Designing a minibinder against a mycobacterial Mrr-like domain

The target is the restriction system protein Mrr-like N-terminal domain-containing protein from Mycobacteriales.

Target sequence: MPVWSGFLKPVLEVLADGKVWKRRELLEAVCNHVGLTDEQRLEPLSSGESRAENRVGWAVSALYKAELVEKPQRAAYRLNDAGRQFLDQHPNGISEKTLKTLPVYQAYVA

Starting binder: MTDEELDEFLEFAGIDEDDFDFVIARALGTPSDDLTNDERFEIAAENMPDFWPFYEAWRAARA

Predicted complex (target, then binder):
């Protein structure tokens, strides 16, 4: 199963249809998009939370703080123009190092 | 704590879920791959000055 930053590009790819996605539906769609097995998707953390959805959630939050995703409503997400350009500019993958090239993201993690 | 309970708390407290994540990520220096909701709460309690009053009010409202 990918680490949290391994979901950065998959999140953008799911949002690339331009629709507004509710957070829970987005997390599930990203897990499906990556092709996680039913076992991986159901794997719990020690308190019972989904490990996979926890990692996807971190990726979503990072993309929002990087201003690549917008929130038209609480817990609802849509790809913005910067996010679409960022996705197109990184066809081979996106990592946290890739996000750290963005000054706005660097400011939040510093 | 379940993901549903965390969402209910954040909505009750008026805390944006992505802002909550980044209070925690800043405290740790990075997002964590396997952080549980209970661990998130403990970190938030140390890093948000009004966290415990909101949490106690939320628990009281649920009882």

All structures and binding effects described here are predicted by computation, and none has been measured in a laboratory.

The first mutant makes the replacement Arg26→Tyr in the binder's second helix, where the arginine rests against target Tyr108. By the score it is inferior to the starting design, which remains the template. No reliable pose emerges, so the cause is uncertain, though a rigid ring may fit less readily than a flexible arginine.

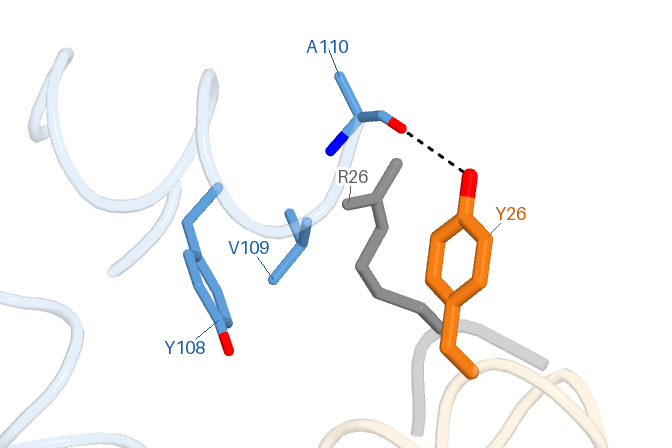
Arg26→Tyr near target Tyr108, Val109 and Ala110, with the old side chain gray, the new one orange and target residues blue. Each close-up shows one of several predicted models, with close polar atoms joined by dashes; the discussion ignores those that don't recur across predictions.

The next combines Asp7→Glu, Leu10→Val, Pro31→Ala and Asp38→Ser. Pro31, in a loop, packs against target Trp4 and Trp58, while the others only graze target Arg74 or Ser47. This mutant is far inferior and cannot be placed with confidence. Losing the proline's aromatic packing is a plausible cause, but it is not tested alone.

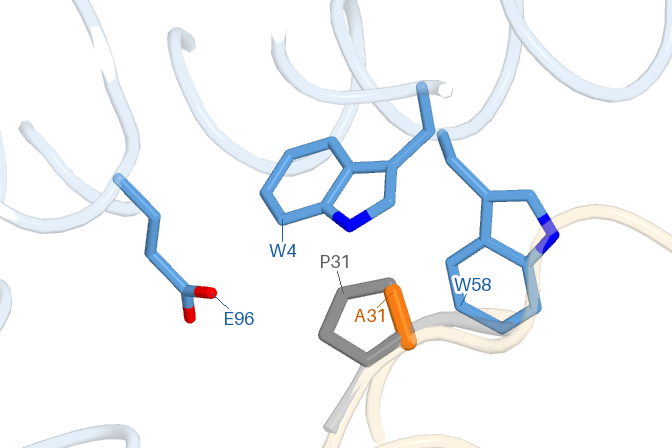
Pro31→Ala with target Trp4, Trp58 and Glu96.

Asp21→Arg and Asp33→Gln each remove a salt bridge, to target Arg23 and Arg55 respectively. The score is essentially level, and the template stays. Arg21 brings positive charge close to target Arg23, while Gln33 adds packing on target Trp4, so a loss and a gain may be cancelling.

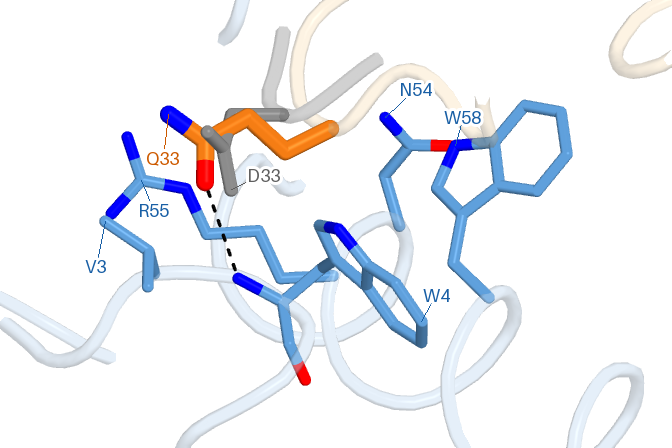
Asp33→Gln with target Val3, Trp4, Asn54, Arg55 and Trp58.

Phe22→Glu replaces a ring in the second helix that touches target Ser61, Ala62, Lys65, Tyr105, Tyr108 and Val109. With it comes Ser32→Gly, at a loop residue whose backbone hydrogen-bonds to target Trp58. The pair is superior by the score and becomes the template. Glu22 packs less widely but forms a salt bridge with Lys65, and the bond to Trp58 passes to the backbone of binder Asp33. Either the charge pairing or a more pliable loop could be responsible.

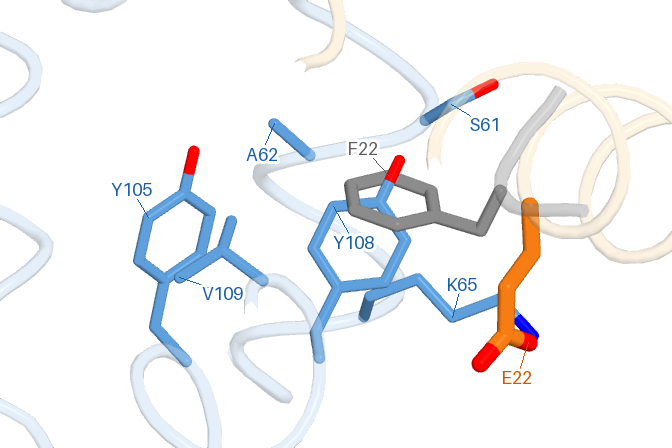
Phe22→Glu with target Ser61, Ala62, Lys65, Tyr105, Tyr108 and Val109.

Arg26→Phe changes an arginine that now also hydrogen-bonds to the backbone of target Ala107 and Tyr108. The result is far inferior. Phe26 merely brushes target Ala110. With both rings faring poorly here, the position seems to suit a long, flexible hydrogen-bond donor.

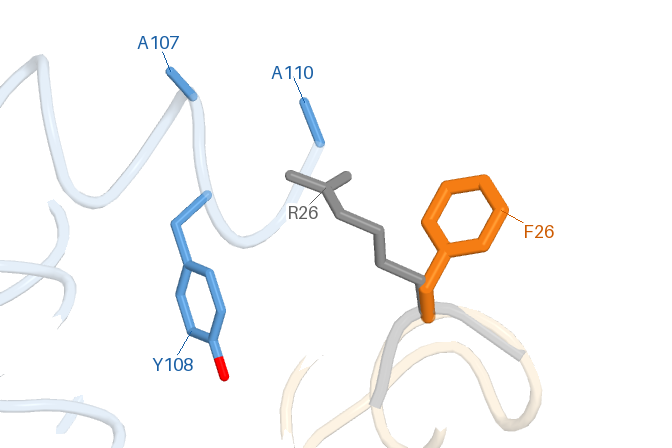
Arg26→Phe with target Ala107, Tyr108 and Ala110.

Another mutant carries Asp16→Ile, Asp18→Met, Glu22→Tyr and Leu35→Phe. The three acids form salt bridges with target Lys71, Arg23 and Lys65, and Asp18 also hydrogen-bonds to target Ser61 and Tyr77. The Leu35 backbone bonds to target Asn54. The score falls far below the template's, with no dependable pose. Stripping so much negative charge from opposite a basic surface probably contributes.

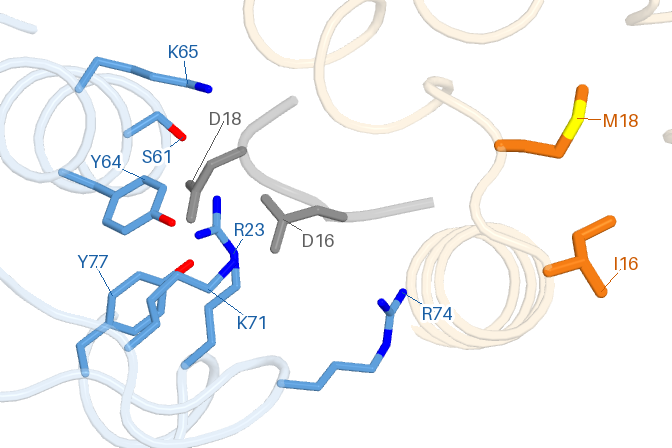
Asp18→Met and Asp16→Ile, laid onto the template's pose, near target Arg23, Ser61, Lys65, Lys71 and Tyr77.

Met1→Tyr, Asp3→Gln, Gly32→Val and Thr36→His come together. Asp3 pairs with target Arg24 and Thr36 rests on target Ser47, whereas Met1 and Gly32 hardly reach the target. This set is also far inferior, and its placement is uncertain. The lost charge or a branched side chain at the loop glycine might explain it.

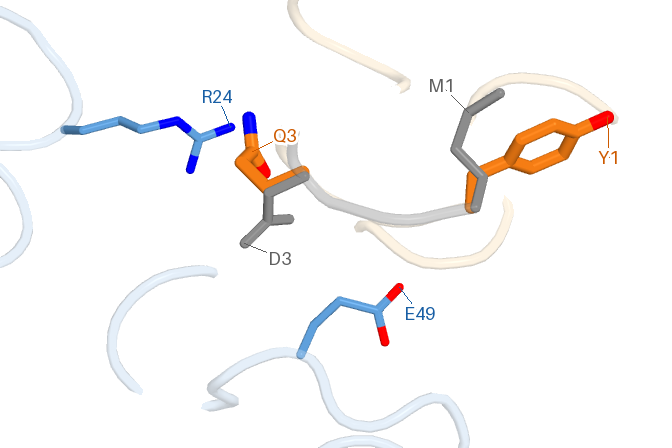
Asp3→Gln and Met1→Tyr, laid onto the template's pose, with target Arg24 and Glu49.

Glu17→Arg, Asp18→Glu and Asp21→Glu alter the start of the second helix, whose acids engage target Arg23, Ser61, Lys71, Ala75 and Tyr77. The score marks the mutant inferior. Arg17 sits beside the like-charged Arg23, and both lengthened acids lose their links to Arg23 and their hydrogen bonds to Ser61. Reach, as well as charge, appears to matter.

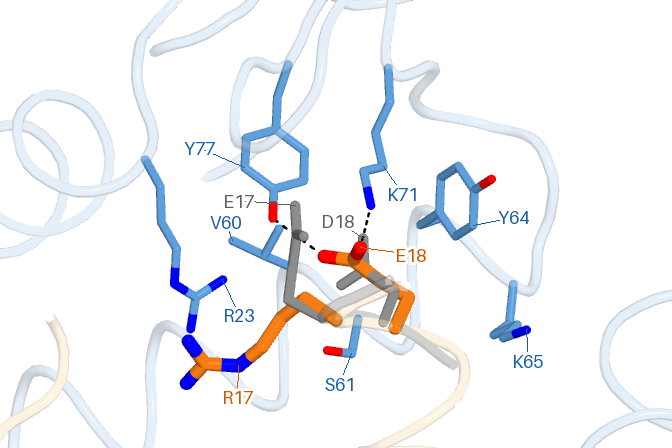
Asp18→Glu and Glu17→Arg with target Arg23, Ser61, Tyr64, Lys71 and Tyr77.

Asp33→Gln now comes alone. In this template the aspartate holds target Trp58 only through its backbone. The mutant proves superior and is carried forward. Gln33 packs against target Val3, Trp4 and Arg55 and hydrogen-bonds to the Trp4 backbone, while binder Gly32 takes over the bond to Trp58. A longer, neutral side chain seems to suit this partly nonpolar spot.

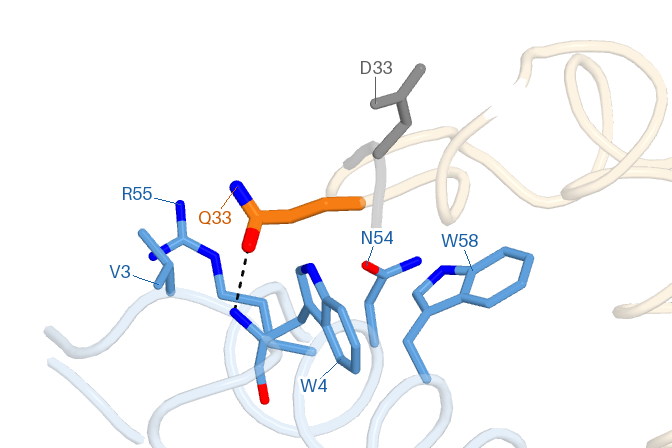
Asp33→Gln with target Val3, Trp4, Asn54, Arg55 and Trp58.

Glu4→Asp, at a first-helix position without steady contact, accompanies Asp21→Arg, which removes links to target Arg23 and Ser61. Together they are inferior to the template. Asp4 gains a salt bridge to target Arg24, but Arg21 again lies near Arg23, and binder Glu17 abandons target Lys71 and Arg74 for Arg23. The charge reversal is the likelier culprit.

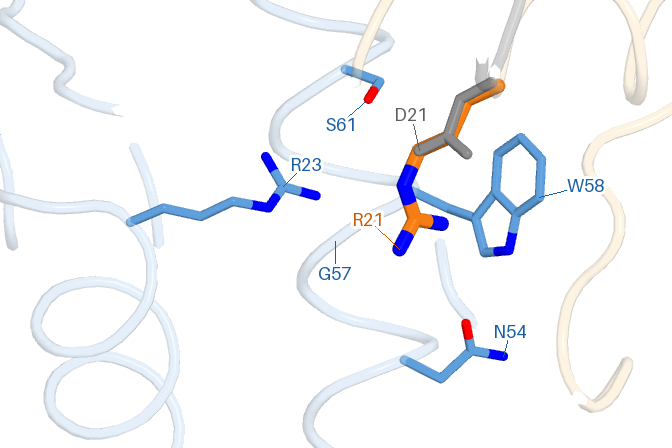
Asp21→Arg with target Arg23, Asn54, Gly57, Trp58 and Ser61.

The following mutant has Ile15→Lys, Asp18→Asn and Asp34→Met. The Ile15 backbone bonds to target Arg74, Asp18 pairs with target Arg23 and Lys71, and Asp34 with target Arg51 and Arg55. It scores as far inferior, without a trustworthy pose. Each replacement makes the binder less negative, which probably suits these basic partners poorly.

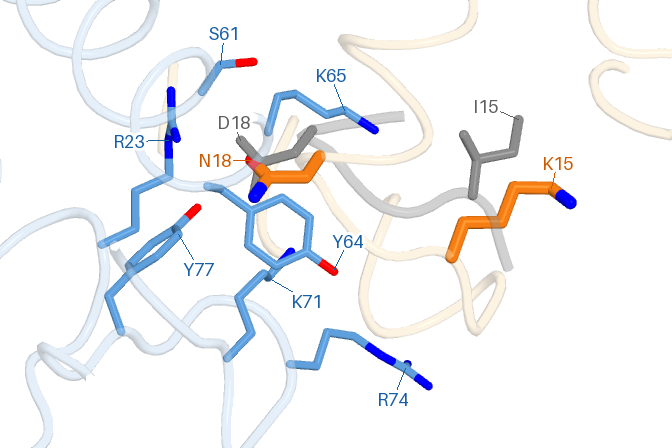
Asp18→Asn and Ile15→Lys near target Arg23, Ser61, Lys71, Arg74 and Tyr77.

Asp7→Glu, Asp16→Thr, Pro31→Ile and Asn37→Met affect, in order, salt bridges to target Arg24 and Lys71, packing on target Trp4 and Trp58, and hydrogen bonds to target Glu49. The combination is far inferior. Both bridges vanish, although Thr16 still hydrogen-bonds to Lys71, and Met37 keeps only a backbone bond. Ile31 retains the tryptophans and adds target Tyr108, which apparently cannot offset the polar losses or a change in loop shape.

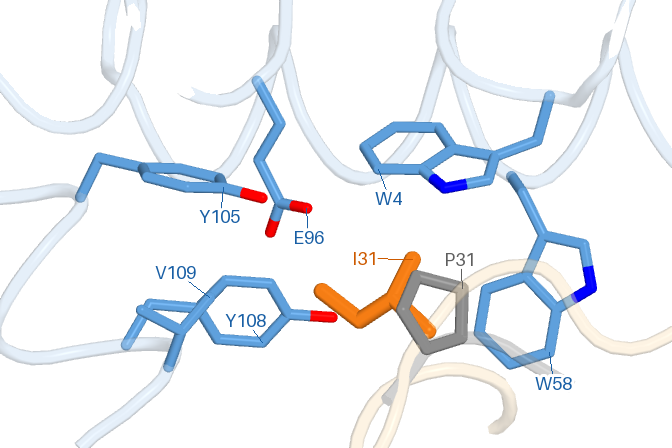
Pro31→Ile with target Trp4, Trp58, Tyr105, Tyr108 and Val109.

Leu10→Ala shortens a first-helix residue that only skims target Arg74. The score puts it inferior to the template. Ala10 skims Arg74 too, and binder Glu11 stops packing there. These small changes explain little, and the leucine may instead support the binder's own fold.

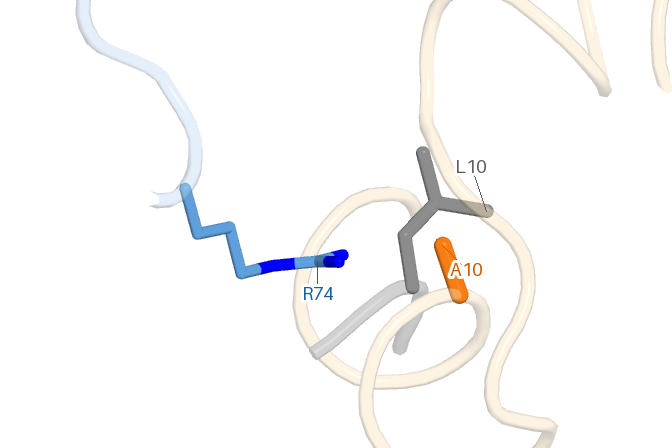
Leu10→Ala beside target Arg74.

Asp21→Glu lengthens, by one methylene, the acid touching target Arg23, Trp58 and Ser61. This mutant comes out inferior. Glu21 keeps all those partners, so the contacts give no clear reason. Perhaps the longer chain fits with more strain.

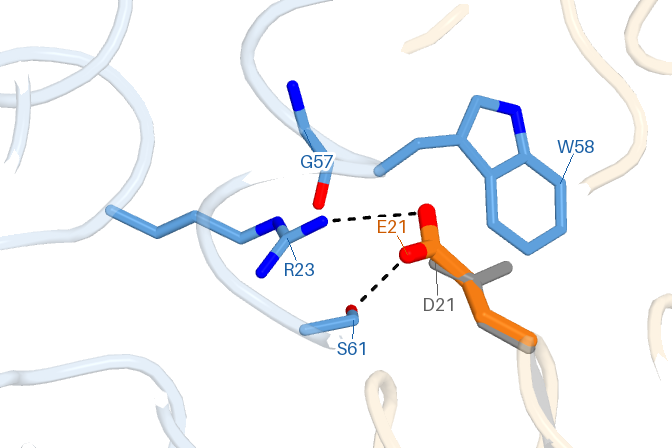
Asp21→Glu with target Arg23, Gly57, Trp58 and Ser61.

Glu4→Asp returns with Ala25→Gln, Arg40→Met and Phe41→Val. Ala25 lightly touches target Trp58 and Tyr108, Arg40 grazes Trp58, and the other two have no steady partner. Superior by the score, this becomes the template. Asp4 takes over the salt bridge to target Arg24 from binder Asp3, and Gln25 packs on Tyr108, while Met40 and Val41 add no contacts. The extra packing or the removal of a positive charge may help, but neither is isolated.

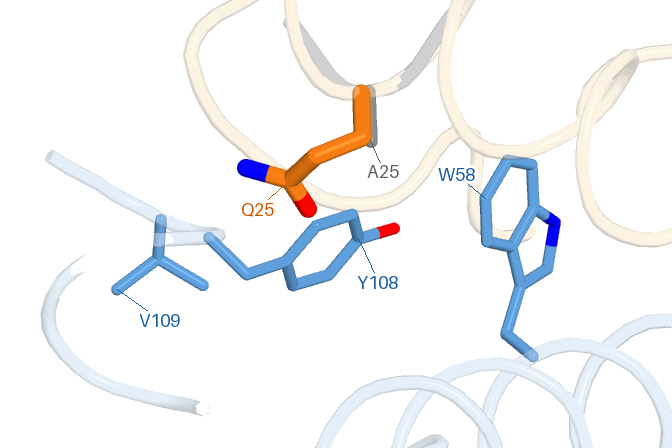
Ala25→Gln with target Trp58, Tyr108 and Val109.

Asp18→Lys and Asp21→Trp replace two acids that hydrogen-bond to target Ser61, with Asp18 also holding target Lys71 and Tyr77. The outcome is far inferior. Both new residues pack against the target, but the hydrogen bonds are gone and Lys18 lies against Lys71. Bulk seems a poor substitute for matched polar groups here.

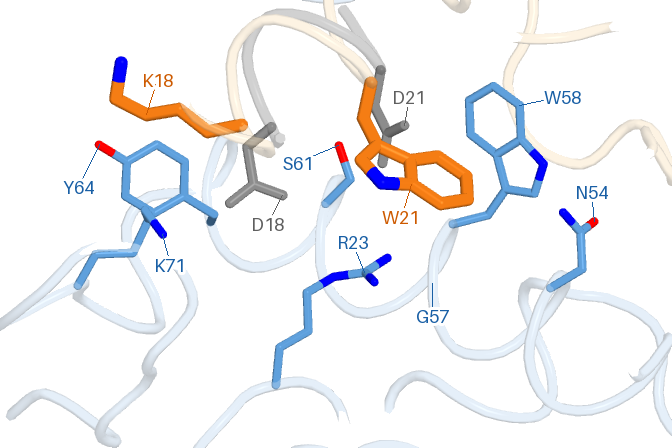
Asp18→Lys and Asp21→Trp with target Arg23, Trp58, Ser61, Tyr64 and Lys71.

Asp50→Gly, Pro53→Glu and Phe54→Lys lie in the binder's fourth helix and the loop before it, with no steady target contact. The mutant is superior and is adopted. The new residues make no steady contact either, and binder Asp21 even loses its hydrogen bond to target Ser61. The interface does not explain the gain, which may come from the binder's fold.

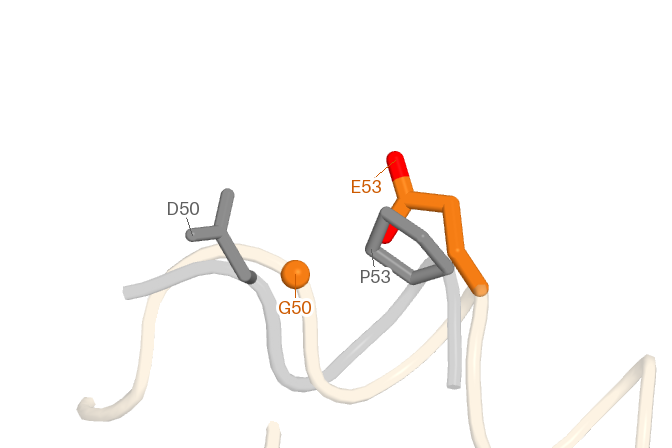
Asp50→Gly and Pro53→Glu, with no target residue close enough to be drawn.

Asp4→Gln and Asp16→Phe remove salt bridges to target Arg24 and Lys71, and Gln33→Tyr replaces the residue nestled against target Val3, Trp4 and Arg55. By the score this is far inferior, and no convincing pose is found. Lost charge and crowding by the tyrosine are both possible reasons.

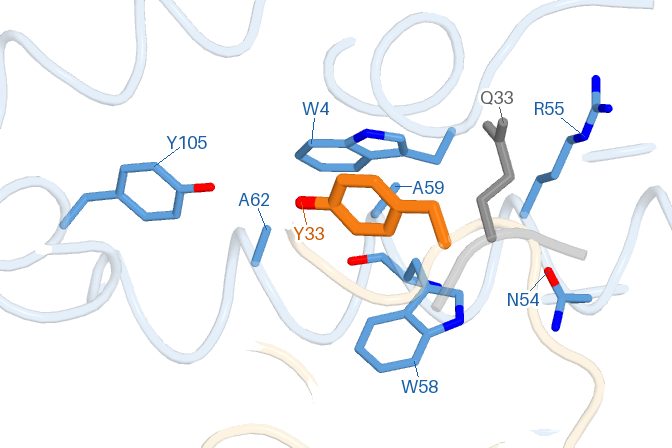
Gln33→Tyr, laid onto the template's pose, near target Trp4, Asn54, Arg55 and Trp58.

Asp18→Pro removes the acid bonded to target Ser61, Lys71 and Tyr77, while Gln33→Asp restores the original residue beside target Trp4. The pair is far inferior to the template. Asp33 forms a salt bridge with target Arg55 but loses target Val3, and Pro18 offers only packing. Both probably cost something, since glutamine was already preferred at position 33.

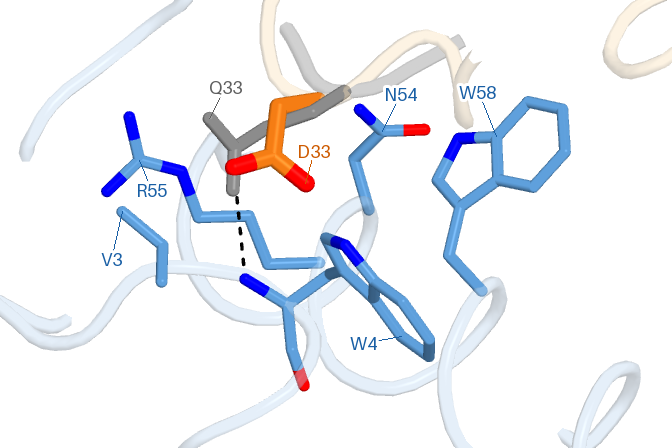
Gln33→Asp with target Val3, Trp4, Asn54, Arg55 and Trp58.

The best design carries Glu4→Asp, Phe22→Glu, Ala25→Gln, Ser32→Gly, Asp33→Gln, Arg40→Met, Phe41→Val, Asp50→Gly, Pro53→Glu and Phe54→Lys. It is far superior to the start by the score, and its interface is predicted with confidence.

Final binder: MTDDELDEFLEFAGIDEDDFDEVIQRALGTPGQDLTNDEMVEIAAENMPGFWEKYEAWRAARA

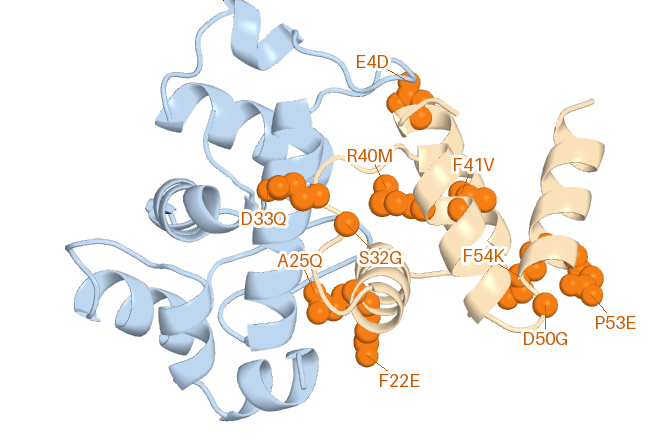
The whole final complex, with the target pale blue, the binder pale orange and side chains that differ from the start as orange spheres.

The predictions favor an acidic binder face against this target's basic residues. Binder Asp4 and Asp7 meet target Arg24, Asp16 through Asp18 gather around target Lys71, Asp19 and Glu22 meet target Lys65, and Asp34 meets target Arg51 and Arg55. Asp18, which also hydrogen-bonds to target Ser61 and Tyr77, looks central: every mutant changing it is inferior, although none changes it alone.

The favored design also packs binder Ile24 and Pro31 on target Trp58, sets Gln25 against target Tyr108, and bonds Asn37 to target Glu49. Single replacements give the firmest guidance on the binder, favoring glutamine over aspartate at 33, aspartate over glutamate at 21, arginine over an aromatic ring at 26, and leucine over alanine at 10. The predictions argue against putting positive charge near target Arg23 or Lys71, and against broadly trading the binder's acids for hydrophobic bulk.